# A nanobody on the valine-rich face of a deaminase-domain protein

The chemical problem at this site is one of mixed surfaces. Much of the target's face is small and greasy, built from valines, alanines and glycines, so a binder must cover it with side chains of suitable size. Around that patch lie charged residues and exposed backbone, which ask for polar partners.

The target is a CMP/dCMP-type deaminase domain-containing protein from the Terrabacteria group. The binder is a nanobody, numbered here sequentially along its chain rather than by an antibody scheme. Everything below is computed: a structure prediction model's view of the interface, not a laboratory assay, supplied both the poses and the verdicts.

Target sequence: MCGTVGAAIETATGDVFVGVCVDTASSLGFCAEHSAAAAMLTAGQSEIVRMVAVDRHGAVLAPCGRCREFIIQLDEANVDTLVMTDLDSSIALRELLPFR

Starting nanobody: QVQLVESGGGLVQAGGSLRLSCAASGNSSSIYITGWYRQTPGSQRELVATILRVRNKDAGNTNYVDSVKGRFTISGDNAKNTVYLQMSSLKPEDTAVYYCNLVEINIREMRAESYWGQGTQVTVSS

Structure prediction before any mutation:
């Protein structure tokens, strides 16, 4: 499980979707990135240009390998999604794949 | 420029209650993690509680360290741009300087910034 509590994504149309982690009975939940993407998909969109996620301390976390693969499978253009990796740093999602 | 002002600290007997306030100004609407941390002399600052706020609203995602669960409640007041820490059943071990922290996320600029208040003293007498 990724340690993220909140995530935001900006789509190619300029819309922003946000998600929170699902924390059920402290047993099993899913990352905030999945929640944000689900909201986007429900609105009929799939192309993500920017993404950020944070842990409970507000520290920026790069998406874990599971979240990276999930995002890329939603739309072929998402290899170019810019993901925040630190307070003022970002990288294209394709470049994170070699580091799994 | 974001500024944070804590208030509500003071001296209280064990078993008592206090409400800390963290009033923010200068921040824009986006994603925020607001948290309370505490520090005793000779120790590092430790997390107490956090709350996720999205578009100036409580998102319902709160986190607490185990030692305060059931006794402390973090909450926000959207209209006042203020976050509270309601502390109940206070113990001498809760004595510390409490600091407010706000991390502001701006996805369009791909930046995050962290701000701290000056601290407010909480003293719990036995």
């Amino acid at each position: 499980m990724c340690g993220t509590v909140g995530a935001a994504i900006e789509t190619a149309t300029g819309d922003v979707f946000v998600g929170v982690c699902v924390d059920t009975a402290s047993s099993l939940g899913f990352c905030a990135e999945h929640s944000a993407a689900a909201a986007m998909l429900t609105a009929g969109q799939s192309e993500i240009v920017r993404m950020v996620a944070v842990d409970r301390h507000g520290a920026v976390l790069a998406p874990c390998g599971r979240c990276r693969e999930f995002i890329i499978q939603l739309d072929e253009a998402n290899v170019d999604t810019l993901v925040m990796t630190d307070l003022d740093s970002s990288i294209a999602l394709r470049e994170l794949l070699p580091f799994r | 420029q974001v500024q944070l002002v804590e208030s509500g600290g003071g001296l209280v007997q064990a078993g008592g209650s206090l409400r800390l306030s963290c009033a923010a100004s200068g921040n824009s609407s986006s994603i925020y993690i607001t948290g309370w941390y505490r520090q005793t002399p000779g120790s590092q600052r430790e997390l107490v509680a956090t709350i996720l706020r999205v578009r100036n609203k409580d998102a319902g995602n709160t986190n607490y360290v185990d030692s305060v669960k059931g006794r402390f409640t973090i909450s926000g007041d959207n209209a006042k741009n203020t976050v509270y820490l309601q502390m109940s059943s206070l113990k001498p071990e809760d004595t510390a300087v409490y600091y407010c922290n706000l991390v502001e996320i701006n996805i369009r600029e791909m930046r995050a910034e962290s701000y701290w208040g000056q601290g407010t003293q909480v003293t719990v007498s036995s």

In the starting model, the nanobody's Ile31, Leu52 and Val54 covered target residues around Val5, Ala7, Ala8 and Val18. Its Ile107 lay deeper in the greasy patch, against Ile9, Met51 and Val52 among others. Nearby, the nanobody's Arg108 formed a salt bridge with target Glu10, while its Ile33 and Val103 sat by target Gly58. This design was the first template, the best design so far against which each mutant was compared.

## The CDR2 edge

V54W, in CDR2, was predicted to render the binder equally potent at binding the target, so the template stayed as it was. The original valine rested on target Val18; the tryptophan kept that contact and added Val20. Meanwhile the nanobody's Leu52 lost its contact with target Gly6. The larger aromatic surface probably reached farther without adding net benefit.

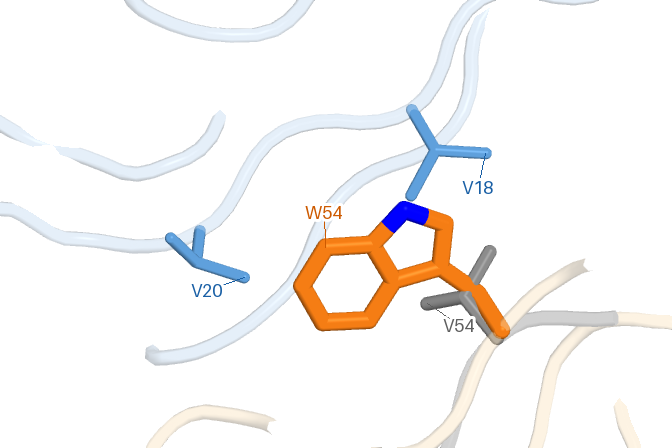
Close-up of V54W, with the old side chain in gray, the new one in orange, and target residues Val18 and Val20 in blue. The close-ups each come from a single predicted structure, whose polar contacts are dashed; the discussion ignores those that don't recur across predictions.

When K57S, also in CDR2, was modeled, the complex with the target was stabilized, and this mutant became the template. Neither the lysine nor the serine held a steady contact with the target. Around them, the nanobody's Ile31 gained target Val54, and Leu52 exchanged Gly6 and Val20 for Asp55 and Arg56. Leu47 lost His57. These mixed changes do not explain the gain.

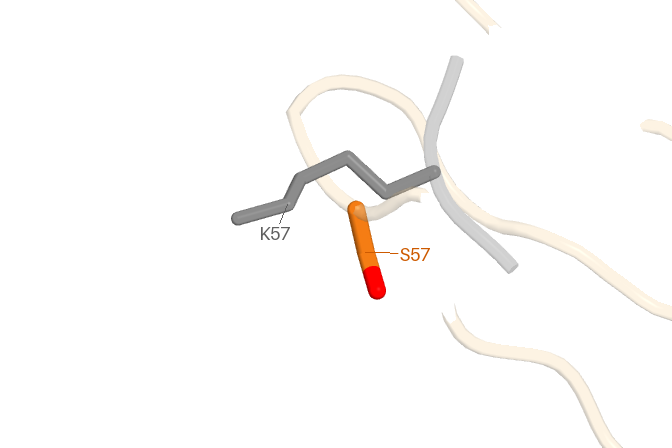
Close-up of K57S, with the old binder laid onto the new pose and no target residue close enough to be drawn.

## The CDR3 core and the tip of CDR1

With I107L installed in CDR3, the binder was predicted to prove inferior, and the template was kept. Isoleucine had packed against target Ala8, Ile9, Val16, Arg50, Met51 and Val52; leucine gave up Val16 and picked up Glu10. The nanobody's Ile31 also lost Ala7 and Val54. The two side chains are equally large and greasy, so the difference may lie in their shape.

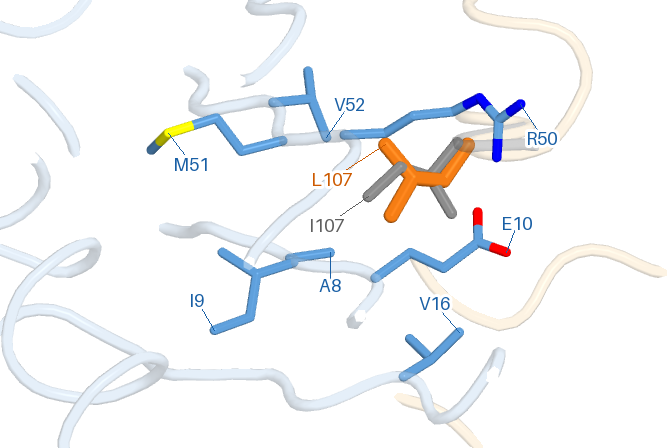
Close-up of I107L, with target residues Ala8, Ile9, Glu10, Val16, Arg50, Met51 and Val52.

I31M, in CDR1: predicted binding held steady versus the template, which was not replaced. Isoleucine had covered target Ala7, Ala8 and Val54, whereas methionine covered Gly6 and Ala7. Leu52 of the nanobody lost Val5, Asp55 and Arg56 but regained Gly6. Methionine is also large and greasy, which may be why the swap was tolerated.

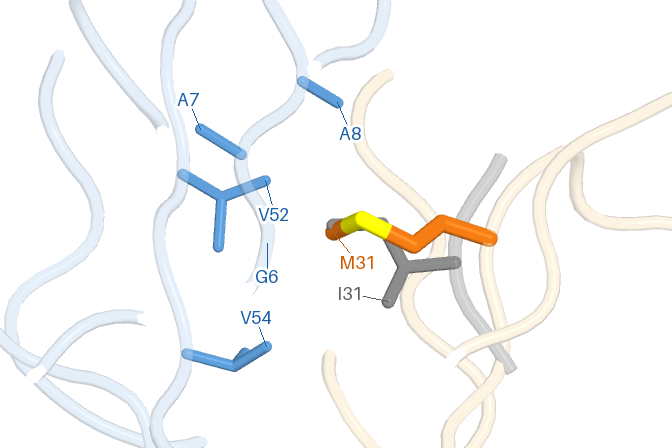
Close-up of I31M, with target residues Gly6, Ala7, Ala8, Val52 and Val54.

I31A was predicted to render the binder far less potent than the template, which therefore stood. The contacts with target Ala7, Ala8 and Val54 gave way to a side chain the model could not place with confidence. Alanine is probably too small to cover this greasy ground.

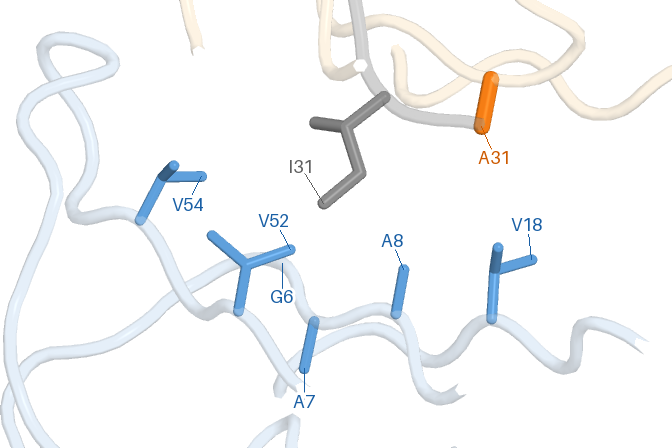
Close-up of I31A, with target residues Gly6, Ala7, Ala8, Val18, Val52 and Val54.

When I31V was modeled, the complex was destabilized, and the template did not change. Valine still met target Ala7, Ala8 and Val54, but only lightly, and the nanobody's Leu52 lost Asp55. Valine is greasy but smaller than isoleucine, so the likely cost was lost contact area.

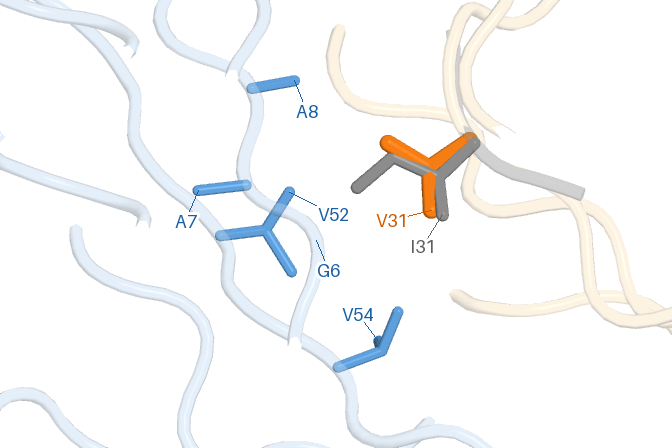
Close-up of I31V, with target residues Gly6, Ala7, Ala8, Val52 and Val54.

## CDR1 changed together with CDR2 or CDR3

With S30N + I31T + I107L installed, the binder was predicted to prove far inferior, and the template remained. Ser30 had brushed target Ala8, Val16 and Val18; Asn30 made no steady contact. Thr31 touched those same three residues only faintly, and Leu107 lost Val16. The whole pose shifted, with the nanobody's Tyr37 now hydrogen-bonding to the backbone of target Arg56. I107L alone had already been predicted to weaken binding, but the larger loss cannot be divided among the three mutations.

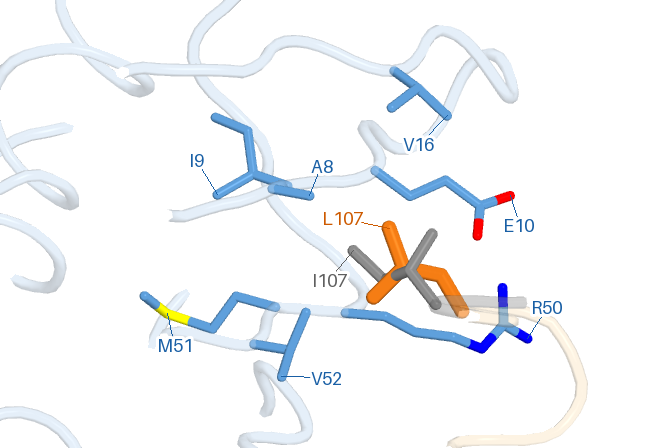
Close-up of I107L in this triple mutant, with target residues Ala8, Ile9, Glu10, Val16, Arg50, Met51 and Val52.

S30Q + L52V + I107Y: binding was predicted to deteriorate versus the template, which was retained. Gln30 packed on target Val18, but Val52 kept only Val5, losing Asp55 and Arg56. Tyr107 kept Ala8 and Val16 while losing Ile9, Arg50, Met51 and Val52. The nanobody's Asn61 also let go of Cys2, Gly3 and Thr4. Tyrosine's bulk and polarity may have suited the greasy patch poorly, though the trio does not isolate its effect.

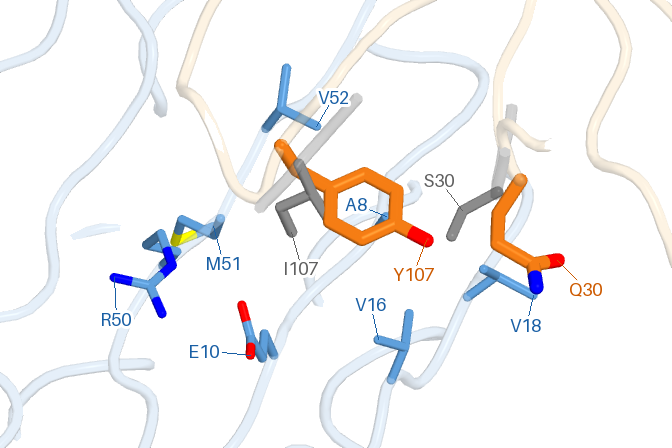
Close-up of I107Y and S30Q, with target residues Ala8, Glu10, Val16, Val18, Arg50, Met51 and Val52.

I33R + L52M + V54S was predicted to make the binder far less potent, leaving the template in place. Before the change, Ile33 met target Val54 and Gly58, Leu52 met Val5, Asp55 and Arg56, and Val54 met Val18 and Val20. None of the three replacements could be placed with confidence. Putting a charged arginine and a polar serine where greasy side chains had been is a plausible cause, but their shares are unknown.

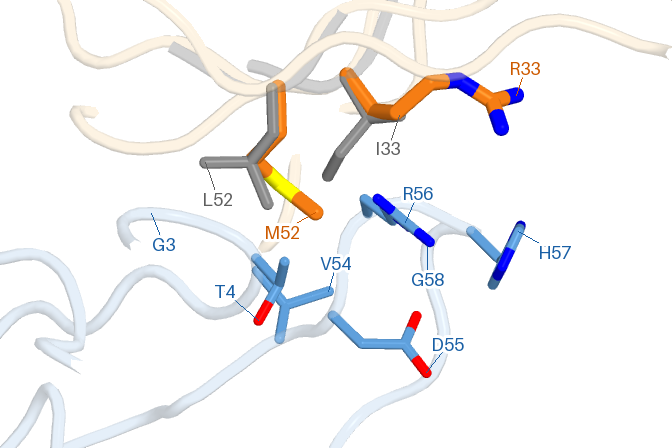
Close-up of L52M and I33R, with the variant laid onto the earlier design's pose and target residues Gly3, Thr4, Val54, Asp55, Arg56, His57 and Gly58.

When S30I + I33V + S114K was modeled, the complex was stabilized, and the mutant became the new template. Ile30 still only grazed target Ala8 and Val18. Val33 kept Gly58 and exchanged Val54 for Arg56, while Lys114 lightly touched Leu87. Elsewhere, the nanobody's Thr50 hydrogen-bonded to the backbone of target Arg56 and its Val103 packed against Gly58. The gain belongs to the trio; this mutant alone cannot apportion it.

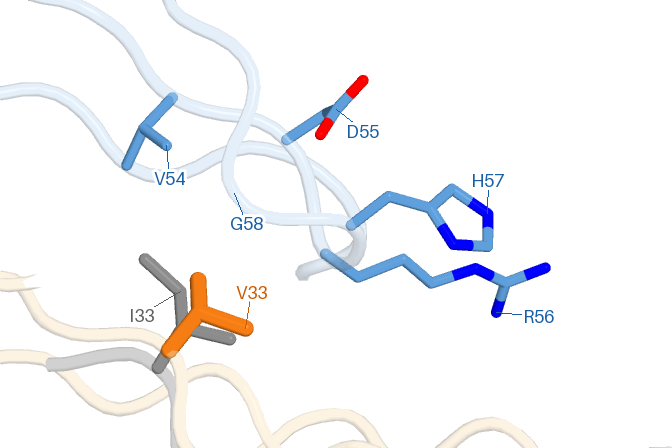
Close-up of I33V, with target residues Val54, Asp55, Arg56, His57 and Gly58.

## The CDR1 contact surface and its CDR2 neighbor

With I31T installed, the binder was predicted to prove far inferior, and the template carried on. Firm packing on target Ala7, Ala8 and Val54 shrank to faint contact with Ala8 and Val18. The nanobody's Leu52 also lost Val5, Asp55 and Arg56. Threonine is close to valine in size but more polar, which probably added to the penalty on this greasy surface.

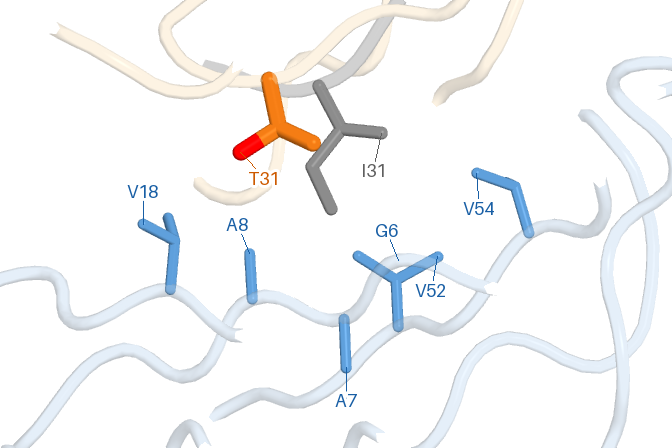
Close-up of I31T, with target residues Gly6, Ala7, Ala8, Val18, Val52 and Val54.

V33D: binding was predicted to deteriorate severely versus the template, which was left unaltered. Valine had packed on target Arg56 and Gly58, but the aspartate had no confidently modeled position. A negative charge might have been expected to favor nearby Arg56, yet any such attraction evidently did not make up for losing a greasy side chain.

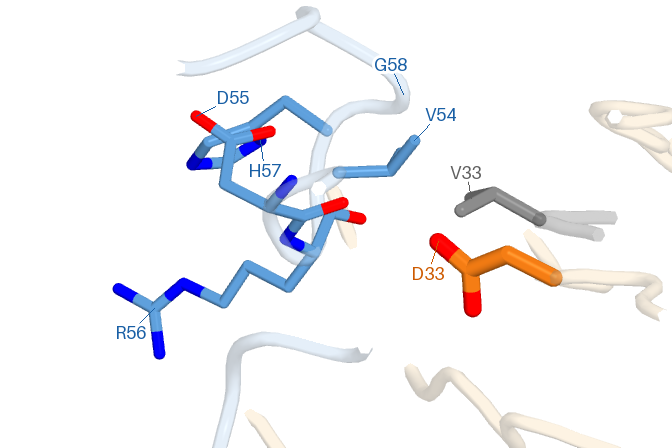
Close-up of V33D, with target residues Val54, Asp55, Arg56, His57 and Gly58.

I30W was predicted to leave the binder equally potent, so the template held. Isoleucine had barely reached target Ala8 and Val18, while tryptophan packed firmly on Val16 and Val18. The nanobody's Val33 and Leu52 also gained Val54 and Gly6, respectively. The larger aromatic ring plausibly explains the added contact, but the contacts do not show why it brought no predicted gain.

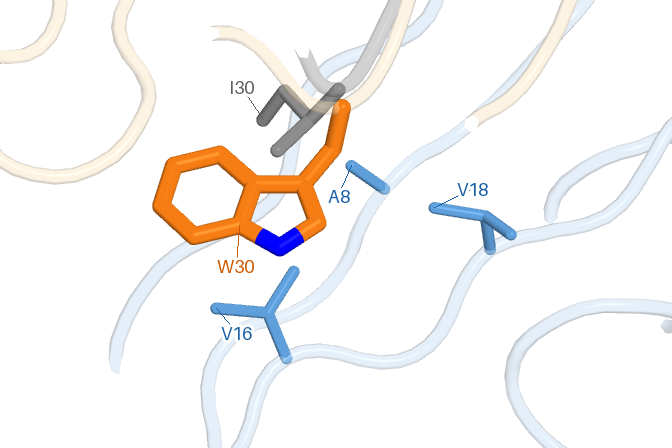
Close-up of I30W, with target residues Ala8, Val16 and Val18.

When V54I was modeled, the complex was essentially unaffected, and the template was unchanged. Both side chains packed on target Val18 and Val20, although the nanobody's Val33 lost Arg56. Isoleucine is only slightly larger and just as greasy, consistent with an even exchange.

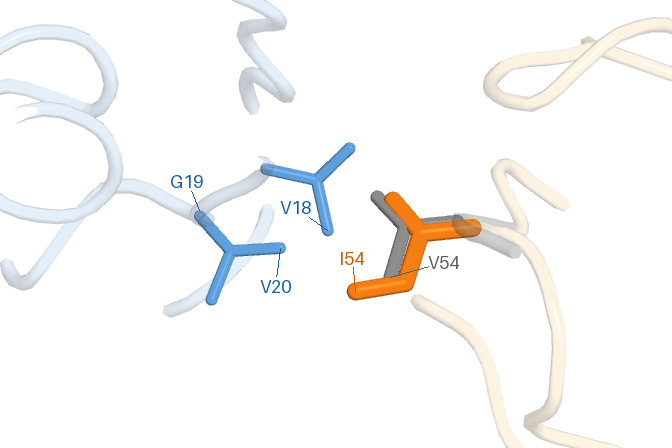
Close-up of V54I, with target residues Val18, Gly19 and Val20.

With V33I installed, the binder was predicted to prove inferior, and the template persisted. The isoleucine packed on target Val54 and Gly58, giving up the valine's contact with Arg56. This restored the starting residue, so its cost suggests that valine contributed to the gain of the earlier trio. The slightly smaller side chain may simply fit better here.

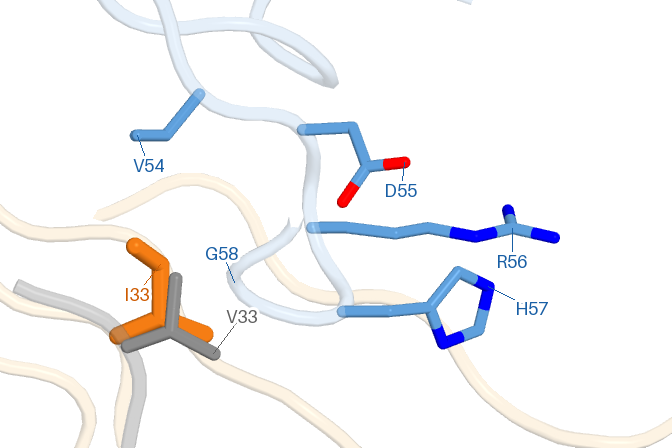
Close-up of V33I, with target residues Val54, Asp55, Arg56, His57 and Gly58.

## The CDR2 center and the CDR3 rim

L52I: binding was predicted to deteriorate versus the template, which was kept. Leucine had packed on target Val5, Val54, Asp55 and Arg56; isoleucine held Val5 and Arg56, gained Thr4 and lost the other two. The nanobody's Asn61 also lost hydrogen bonds to Arg56 and to the backbone of Cys2. With size and greasiness matched, side-chain shape is again the likelier issue.

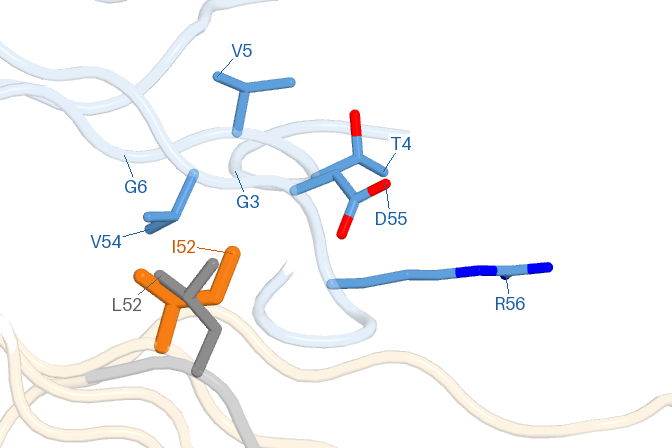
Close-up of L52I, with target residues Gly3, Thr4, Val5, Gly6, Val54, Asp55 and Arg56.

K114N was predicted to render the binder equally potent, and the template stayed. Lysine and asparagine each touched target Leu87 only lightly. Small exchanges occurred elsewhere, including a new hydrogen bond from the nanobody's Asn63 to target His57. Lysine's positive charge therefore seems to matter little here.

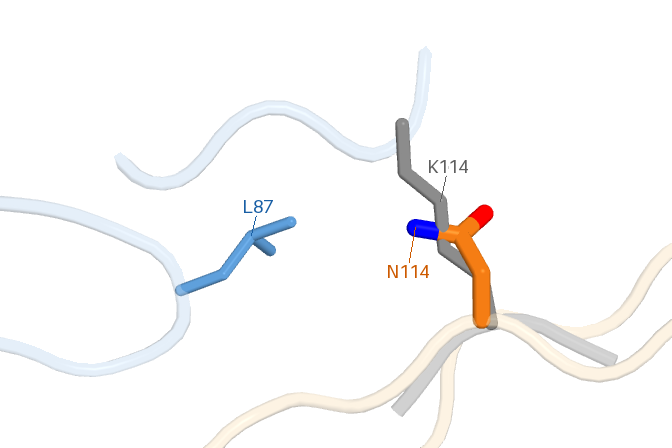
Close-up of K114N, with target residue Leu87.

When L52D was modeled, the complex was strongly destabilized, and the template was not displaced. Aspartate kept Val5 but lost target Val54, Asp55 and Arg56. The pose shifted, and the nanobody's Ile31 came away from Ala7 and Ala8. Placing a negative charge in a greasy contact, with target Asp55 nearby, is a likely reason.

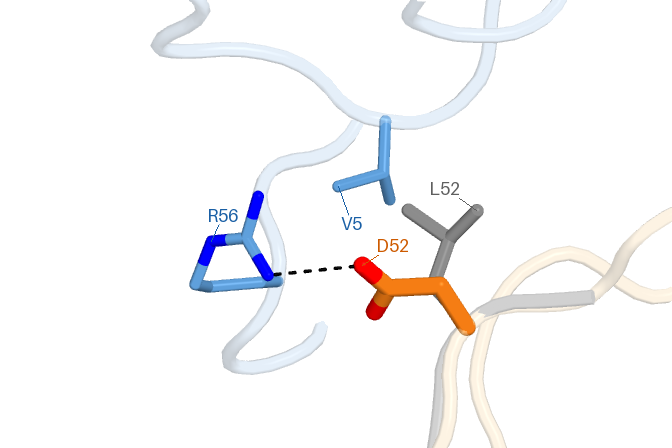
Close-up of L52D, with the old binder laid onto the new pose and target residues Val5 and Arg56.

With V103L installed in CDR3, the binder was predicted to prove superior, and the mutant became the template. Valine had packed on target Gly58 alone; leucine kept that contact and added Val54. The nanobody's Leu52 gained Gly6 and Lys114 gained Gly58, while Val33 lost Gly58. The larger greasy side chain probably covers more of this spot.

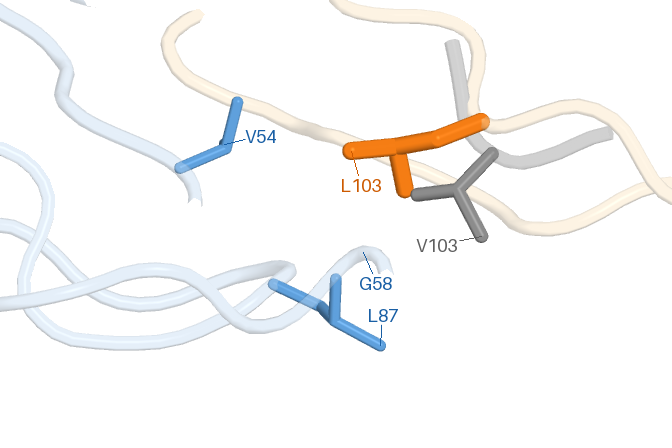
Close-up of V103L, with target residues Val54, Gly58 and Leu87.

## The assembled interface

That last template was the best design overall. It combines S30I, I33V, K57S, V103L and S114K, and is predicted to bind far better than the starting nanobody, through an interface modeled with moderate confidence.

Final nanobody: QVQLVESGGGLVQAGGSLRLSCAASGNSSIIYVTGWYRQTPGSQRELVATILRVRNSDAGNTNYVDSVKGRFTISGDNAKNTVYLQMSSLKPEDTAVYYCNLLEINIREMRAEKYWGQGTQVTVSS

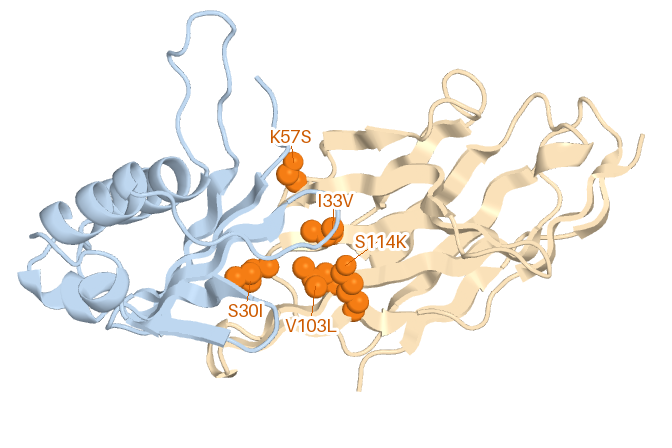
The whole final complex, with the target in pale blue, the binder in pale orange, and the side chains that differ from the start as orange spheres.

## What this target wants from a binder

The predictions favor a greasy surface fitted closely to the target's small residues. Position 31, over Ala7, Ala8 and Val54, wants a large greasy side chain: isoleucine and methionine ranked alike, valine was worse, and alanine and threonine were far worse. Position 52, beside Val5 and Arg56, favors leucine over isoleucine and strongly disfavors aspartate. Position 107, in the Ile9 and Val52 patch, favors isoleucine over leucine; tyrosine appeared only in a losing combination.

Near target Val54, Arg56 and Gly58, position 33 favors valine over isoleucine and rejects aspartate, while position 103 prefers leucine to valine. Position 54, against Val18, is more forgiving, accepting valine, isoleucine or tryptophan. Position 30 accepted isoleucine or tryptophan equally, and position 114 lysine or asparagine. Serine is favored over lysine at position 57, for reasons the contacts do not reveal.

The things to avoid are charge at positions 33 and 52, and undersized or polar side chains at 31. Arginine at 33 and serine at 54 also deserve caution, but they were modeled only together. The salt bridge from the nanobody's Arg108 to target Glu10 persisted in the final model and is sensible to keep, although no mutation tested its value.